# Shaping a nanobody to a mycobacterial DUF5642 protein

A tyrosine stands on a strand of the target, a DUF5642 family protein from Mycobacteriaceae, with hydrophobic side chains beside it and acidic loops nearby. The binder set against this site was a nanobody. Every structure and outcome below is a model's prediction, untested by experiment.

Target sequence: AAAYDISRVDAVKDDFPAGFAVQAHPAKTLGEQDIAGSAVAAFTDATVEPPQCRSVVIPPYVDPKAGTEAAGVIGQGDQGNMYVVALRSPNPIAAGDDPAGCDRISLSGSPEATGTVERIPAPAIAGVTTTGVKLSVADPEEDPDYLYTAALNDRTSIVVMGSADQQLDPQRLMSDLLVKAVGAVRGQ

Starting nanobody: QVQLVESGGGLVQPGGSLRLSCAASGSTFGINTMGWYRQAPGEQRESVASMGRFGFSNYADSVKGRFTISRDNAKNTVALQMNSLKPEDTAVYYCHARARKRSEVYHYWGQGTQVTVSS

Computed backbone of the complex, before any changes:
């Protein structure tokens, strides 16, 4: 099938709330240093409980490898930091699974990845697999991160990750960004 | 609190290279951007390079193509590879981390490392 144009993700730059400084980044091929700087790298040595739930925390289609193309839009402001990233893998990636017993997941064994992952509702998008999780560290004064993902096909995916002040309703905000990013990448 | 520890500064000839490194420790969850600023005598501190969580980086125009930022989120480290150094790169380089905790934004700074490019 024809590849989607991940560069179209830049269309969502106008969908961030007032007060965010928004920057679009054109598509680039990721090298190993880019991968080492990714959010998923913080979880490389973490112990996941239950262990079958590792793919719920980081679905394989949003865990990029060297050679993956990525384009993105980053918004930063006093009330939040949010990343919208479209990915295209050079090789087909297995779909994420949905193992039983993963409504609450514990991470341990790493100070940067010690806490709780909860599944949260993700928007329904026709023809697209979506997931949502909320990542909380043990320190209750630290804001959680949210991770919404979409698998458009076996090579193209979108992730929205970030945190925002609760008054911005971060679950609704970031799930809406995911929907808009999927539409943009699909040419809609 | 977050502590940032820099290393790698020094004296180098024009055209030479240096690699700066910075490690973050303490309460590091919530750090979303790490990077480097520099300050030459009599000038304001300026951003040199920064990197967010998904490997997207930003560079000052004066260093594009010569400097490369890299980040290891698992270890909360950031490095700056500085190639083709020029005398105007002479400055104190500061590691910087930006975190948001609740509705507050926190900026953390290292003590700085001197980079001197002899003319």
């Amino acid at each position: 099938a024809a590849a989607y144009d991940i560069s179209r993700v830049d269309a969502v730059k106008d969908d961030f709330p007032a007060g965010f400084a928004v920057q679009a980044h054109p598509a680039k091929t990721l090298g190993e240093q880019d991968i080492a700087g990714s959010a998923v790298a913080a979880f490389t040595d973490a112990t996941v409980e239950p262990p079958q739930c590792r793919s719920v925390v980081i679905p394989p289609y949003v865990d990029p490898k060297a050679g993956t193309e990525a384009a993105g839009v980053i918004g930063q402001g006093d009330q939040g930091n949010m990343y919208v990233v479209a990915l295209r893998s050079p090789n087909p990636i297995a779909a994420g699974d949905d193992p039983a017993g993963c409504d609450r997941i514990s991470l341990s064994g790493s100070p940067e990845a010690t806490g709780t992952v909860e599944r949260i509702p993700a928007p329904a998008i026709a023809g697209v697999t979506t997931t949502g999780v909320k990542l909380s560290v043990a320190d209750p004064e630290e804001d959680p991160d949210y991770l919404y993902t979409a698998a458009l096909n076996d090579r193209t995916s979108i992730v929205v990750m970030g945190s925002a002040d609760q008054q911005l309703d971060p679950q609704r905000l970031m799930s809406d960004l995911l929907v808009k990013a999927v539409g943009a990448v699909r040419g809609q | 609190q977050v502590q940032l520890v820099e290393s790698g500064g020094g004296l180098v000839q024009p055209g030479g290279s240096l690699r700066l490194s910075c490690a973050a420790s303490g309460s590091t969850f919530g750090i979303n951007t790490m990077g480097w600023y520099r300050q030459a005598p009599g000038e304001q501190r300026e951003s040199v390079a920064s990197m967010g969580r998904f490997g997207f980086s930003n560079y000052a125009d004066s260093v594009k193509g010569r400097f490369t930022i890299s980040r290891d989120n698992a270890k909360n480290t950031v490095a700056l590879q500085m190639n083709s150094l020029k005398p105007e790169d002479t400055a104190v380089y500061y590691c910087h981390a930006r975190a948001r905790k609740r509705s507050e934004v926190y900026h953390y700074w290292g003590q700085g490392t001197q980079v001197t490019v002899s003319s």

Residues are numbered sequentially along each chain, without an antibody numbering scheme, and all edits are on the binder. At the start, its CDR2 loop lay against that tyrosine, target Y83, while CDR3 reached the target's acidic E141, E142 and D143.

## Trial 1: F56→Y

The F56→Y variant, set against the starting design, was predicted to be a weaker binder. Binder F56, in CDR2, had rested against target H25, A70, A71, G72 and I74. Tyrosine adds only a hydroxyl, yet no reliable binding pose emerged, suggesting little room for a polar tip on this largely nonpolar patch.

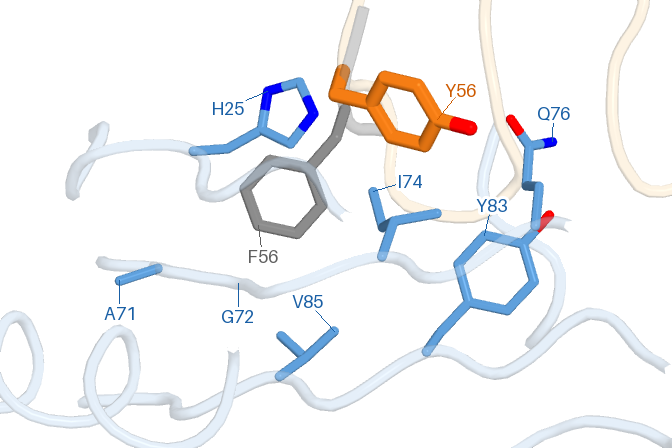
F56→Y near target H25, A71 and I74, with the old side chain gray, the new one orange and target residues blue. Dashes in these pictures mark polar contacts in a single prediction; only those that persist from model to model count as bonds in the text.

## Trial 2: T28→V + F54→L + S57→I

The T28→V + F54→L + S57→I variant lost predicted affinity. Binder F54 had lain against target Y83, V85, V159 and M161, whereas binder T28 and S57 only grazed the target. The variant could not be docked convincingly, so the responsible edit remained unclear.

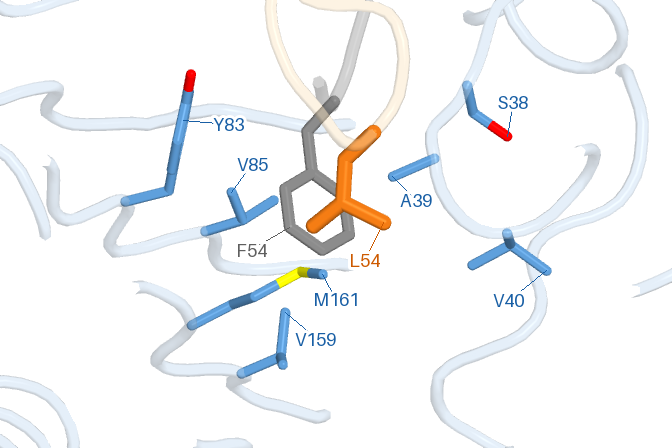
F54→L beside target Y83, V85, V159 and M161.

## Trial 3: R53→P

In the presence of R53→P, modelled binding appeared greatly enhanced. Binder R53, in CDR2, had contacted target A39, Y83 and M161 and formed a salt bridge with D145. Proline gave up that bridge and nestled against target I74 and Y83.

The binder shifted, and its F54 left Y83 for target L30 and a backbone hydrogen bond to K28. Proline's compact, rigid ring may have helped the loop settle on this hydrophobic surface. This became the best design so far.

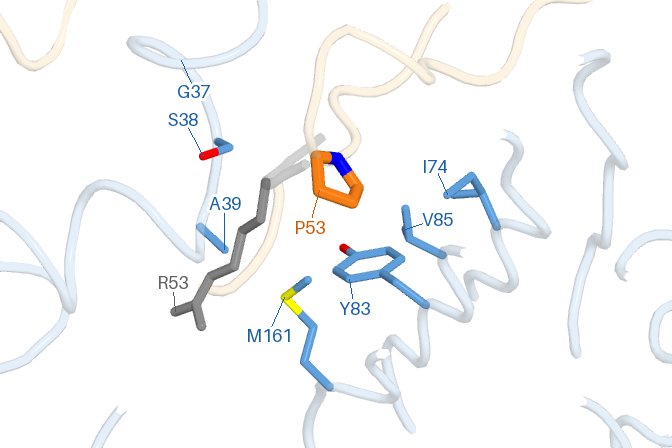
R53→P among target A39, I74, Y83 and M161.

## Trial 4: P53→R + N58→D + R100→L

With P53→R + N58→D + R100→L, predicted binding went sharply down. Restored R53 regained its salt bridge to target D145, and binder F54 returned to Y83. Binder D58 hydrogen-bonded to target Q23 but lacked the asparagine's bonds to H25 and I74. In CDR3, L100 touched target G80 and S163, losing the arginine's salt bridge to D143. Undoing the proline probably mattered, though no edit was isolated.

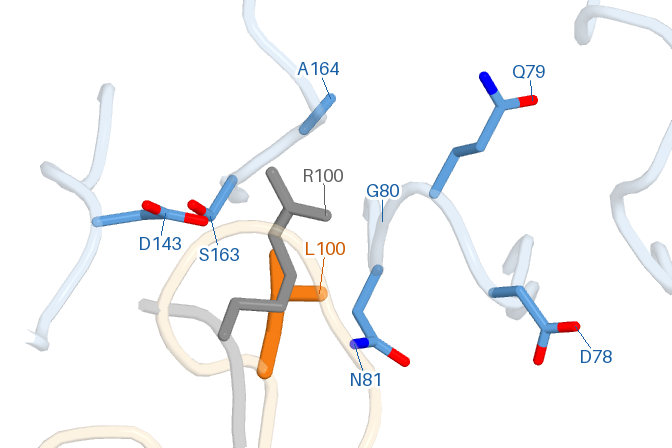
R100→L near target G80, D143 and S163.

## Trial 5: G52→E + F56→I + S103→L

Consider G52→E + F56→I + S103→L. The combination was predicted to hurt binding badly, and yielded no trustworthy pose. Binder G52 had made no lasting contact, F56 had covered the patch around target H25 and I74, and S103 had hydrogen-bonded to target D143 and Q166. Losing the flat aromatic ring could have contributed, as could crowding at either small residue.

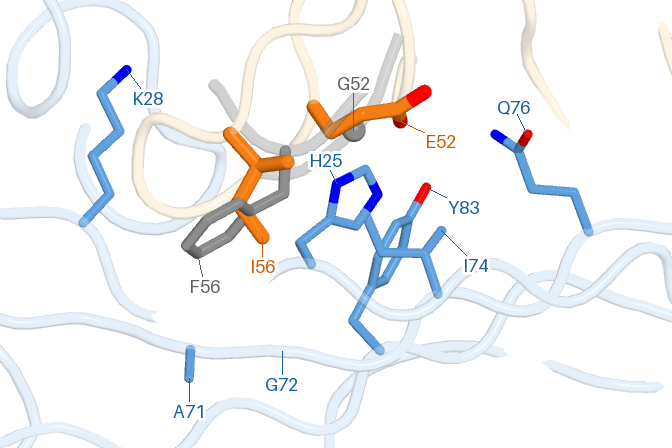
F56→I and G52→E with target H25, K28, I74 and Y83.

## Trial 6: F56→Y + N58→M + R102→H

The likely effect of F56→Y + N58→M + R102→H was much weaker binding. Binder N58 had hydrogen-bonded to target H25 and the I74 backbone, and R102 had paired with target E141. Again the model found no dependable pose. F56→Y had done that alone in trial 1, making it a plausible cause.

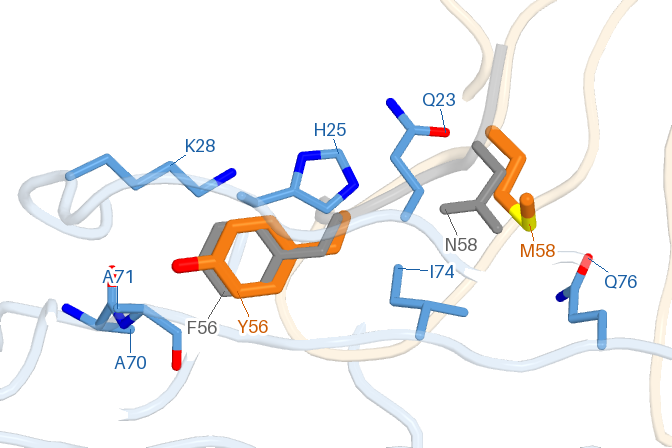
F56→Y and N58→M near target Q23, H25 and I74.

## Trial 7: G30→K + G52→S + R102→L

The G30→K + G52→S + R102→L variant was a weaker predicted binder than the best design so far. In CDR1, K30 made a salt bridge to target D145 where glycine had no steady partner, and binder S52 merely brushed the target. Binder L102 still touched target E141, but without the arginine's salt bridge or backbone pairing. The new charge pair apparently did not offset the losses, which included binder P53's contact with target I74.

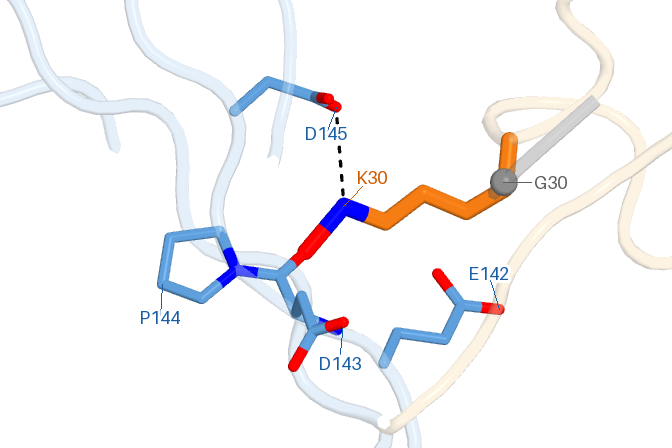
G30→K near target E142, D143 and D145, with the old binder laid onto the new pose.

## Trial 8: F54→I + K101→S + S103→T

The F54→I + K101→S + S103→T variant lost affinity in the model. Binder I54 kept the phenylalanine's contacts with target L30, V40 and V85, but not those with S38, P64 or K28. Binder S101 touched target E141 as lysine had, while T103 lost serine's hydrogen bonds to target D143 and Q166. Either the thinner packing or the missing bonds could explain the decline.

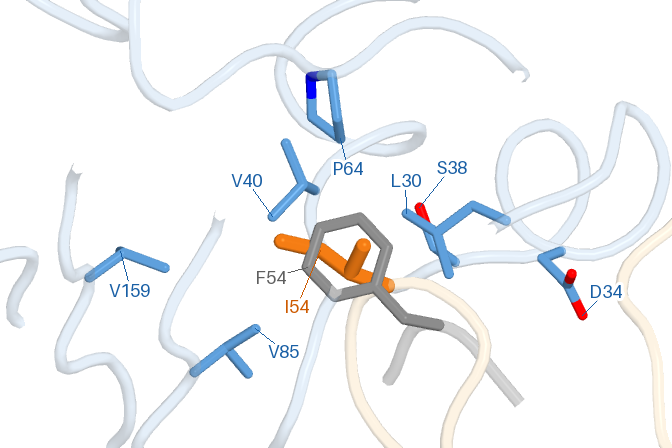
F54→I among target L30, S38, V40, P64 and V85.

## Trial 9: N58→V + S103→T

In the presence of N58→V + S103→T, computed binding appeared greatly diminished. Valine has no polar side chain to replace binder N58's bonds to target H25 and I74, and it only skimmed Q23. Binder T103 again lost its hold on the target. Both residues branch close to the backbone, which may have suited these loop positions poorly.

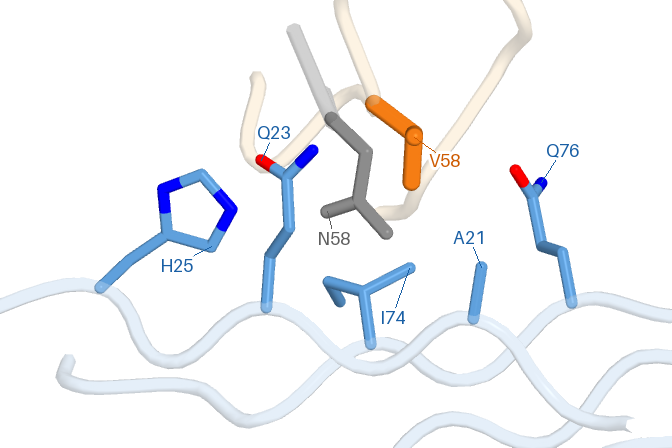
N58→V beside target Q23, H25 and I74.

## Trial 10: R100→T

With R100→T, predicted binding went down. Binder R100 had reached target D78, Q79, A164 and D165 and formed a salt bridge with D143. Threonine contacted only D143, through packing and backbone pairing. It was probably too short to cover this stretch of the target.

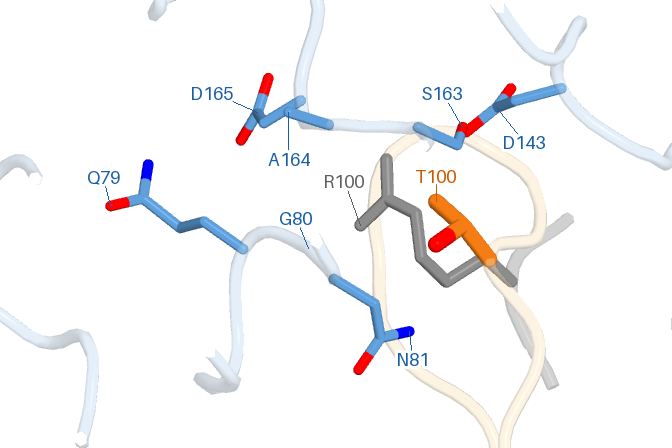
R100→T near target Q79, D143, A164 and D165.

## Trial 11: N32→D + R100→F

Take N32→D + R100→F. The pair was expected to hurt binding. In CDR1, D32 hydrogen-bonded to target Q76 and N81, where asparagine had made only glancing contact. Binder F100 lay against target Q79, G80, D143, S163 and A164, without the salt bridge. The binder moved, and its F54 lost target K28 and L30, possibly outweighing the gains.

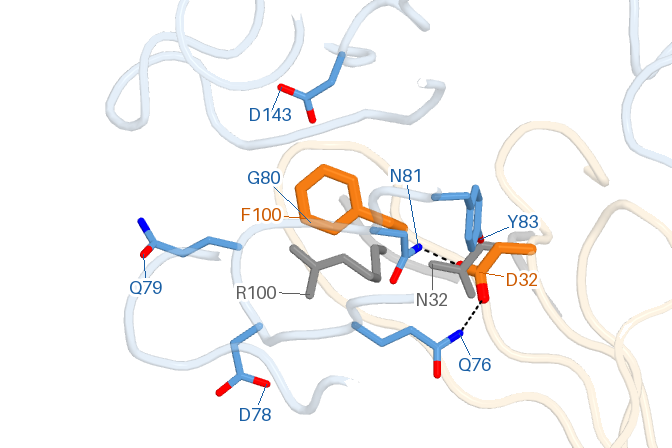
R100→F and N32→D with target Q76, Q79, N81 and D143, the old binder laid onto the new pose.

## Trial 12: F54→A + R100→Y

The likely effect of F54→A + R100→Y was binding neither stronger nor weaker. Binder A54 gave up nearly all of the phenylalanine's packing, and the pose changed. Binder Y100 covered the same residues as F100 had, while also hydrogen-bonding to target D143 and the backbones of Q79 and D165. Those bonds may have balanced the loss at position 54. The R53→P design remained the base.

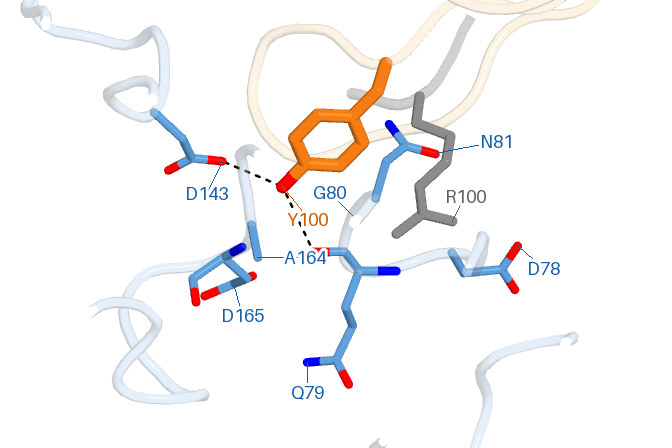
R100→Y near target Q79, D143 and D165, with the old binder laid onto the new pose.

## Trial 13: F54→L + G55→Y + R100→L

The F54→L + G55→Y + R100→L variant, set against the best design so far, was predicted to be a stronger binder. Binder Y55 kept glycine's backbone bond to target K28 and packed against L30, D34, S38, P64 and V85, much of F54's former territory. Binder L54 moved onto target V85, V159 and M161. Binder L100 exchanged the salt bridge for backbone pairing with target D143, touching S163 and A164 too.

CDR2 now filled both hydrophobic patches, a plausible source of the gain. Each leucine had appeared in a weaker predicted binder earlier, so context evidently mattered. All three edits were carried forward.

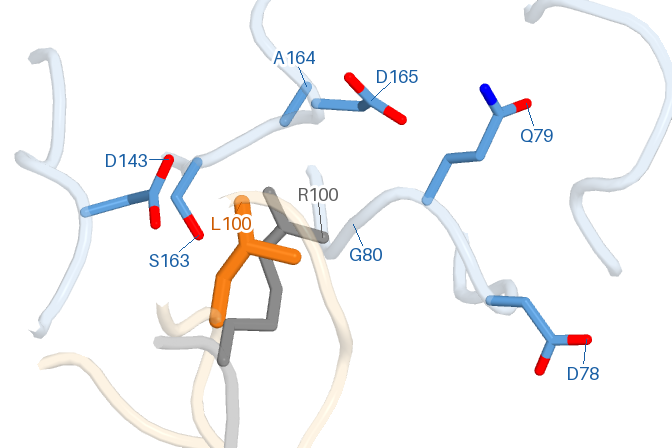
R100→L beside target D143, S163 and A164.

## Trial 14: Y55→N + R98→T + R102→N

The Y55→N + R98→T + R102→N variant lost predicted affinity. Binder N55 hydrogen-bonded to target Q33 and D34 but abandoned L30, P64 and V85, and the pose shifted. Binder T98 kept the bond to target N81 but lost that to G77, while N102 lost the salt bridge to target E141. The new polar contacts seemingly could not replace the ring's packing and the arginines' reach.

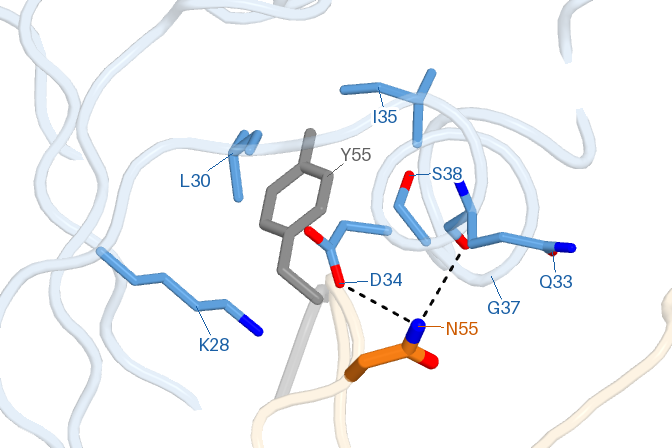
Y55→N near target K28, L30, Q33 and D34.

## Trial 15: N32→D + S103→G

In the presence of N32→D + S103→G, modelled binding appeared enhanced. Binder N32 had only grazed target E142, whereas D32 hydrogen-bonded to target N81 and Y83, both good donors for a carboxylate. Binder G103 kept the backbone bond to target D143, shedding serine's other contacts, and binder F29 settled against target E142 and D145.

Better anchoring of CDR1 may explain the gain, but N32→D had not sufficed in trial 11, and neither edit was tried alone. Both were kept.

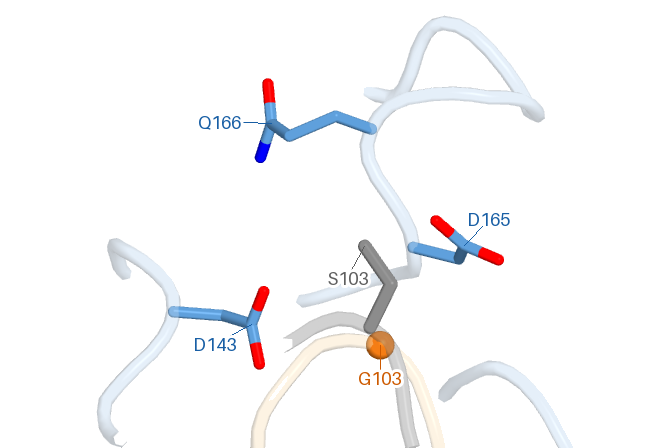
S103→G beside target D143, D165 and Q166.

## Trial 16: N58→G

With N58→G, predicted binding stayed put. By now binder N58 reached only target Q23, through a hydrogen bond, and glycine made no lasting contact. That bond apparently contributed little in this pose, although the asparagine had been more engaged in trial 9. The edit was not adopted.

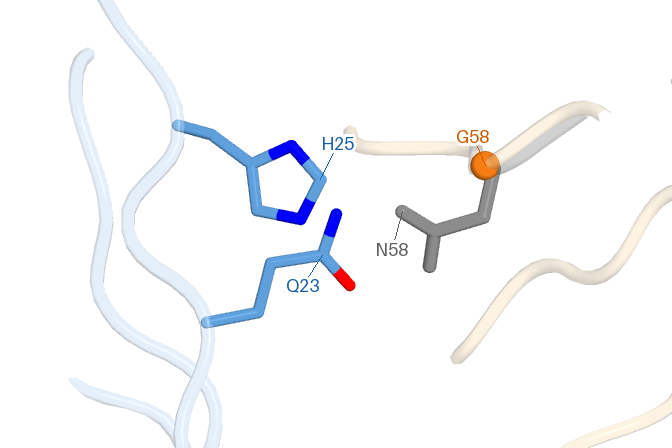
N58→G near target Q23 and H25.

## What this target wants from a binder

The best design overall came from trial 15. It carried N32→D + R53→P + F54→L + G55→Y + R100→L + S103→G and was predicted to bind far better than the start, with a confidently modelled interface.

Final nanobody: QVQLVESGGGLVQPGGSLRLSCAASGSTFGIDTMGWYRQAPGEQRESVASMGPLYFSNYADSVKGRFTISRDNAKNTVALQMNSLKPEDTAVYYCHARALKRGEVYHYWGQGTQVTVSS

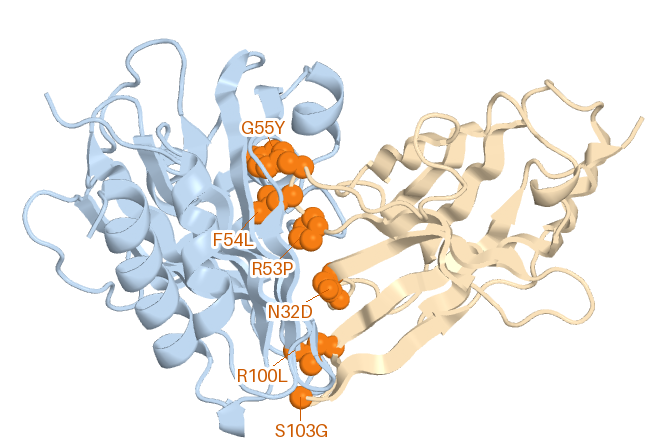
The final complex, with the target pale blue, the binder pale orange and side chains changed from the start as orange spheres.

The predictions favor a hydrophobic CDR2. Proline at binder position 53, against target Y83 and M161, was the one gain traced to a single edit. Alongside it they favor leucine at 54 on target V85 and M161, tyrosine at 55 on L30 and P64, and phenylalanine at 56 on H25 and I74.

Around that core, the favored design placed aspartate at binder position 32 against target N81 and Y83, and arginines at 98 and 102 against N81 and E141. Binder position 100 seemed to need bulk more than charge, depending on its neighbors, while 103 did best with glycine or serine.

The predictions argue against replacing binder F56, even with tyrosine, and against threonine at 100. More tentatively, they discourage valine at 58, larger side chains at 52 and 103, and trading hydrophobic packing in CDR2 for polar contacts.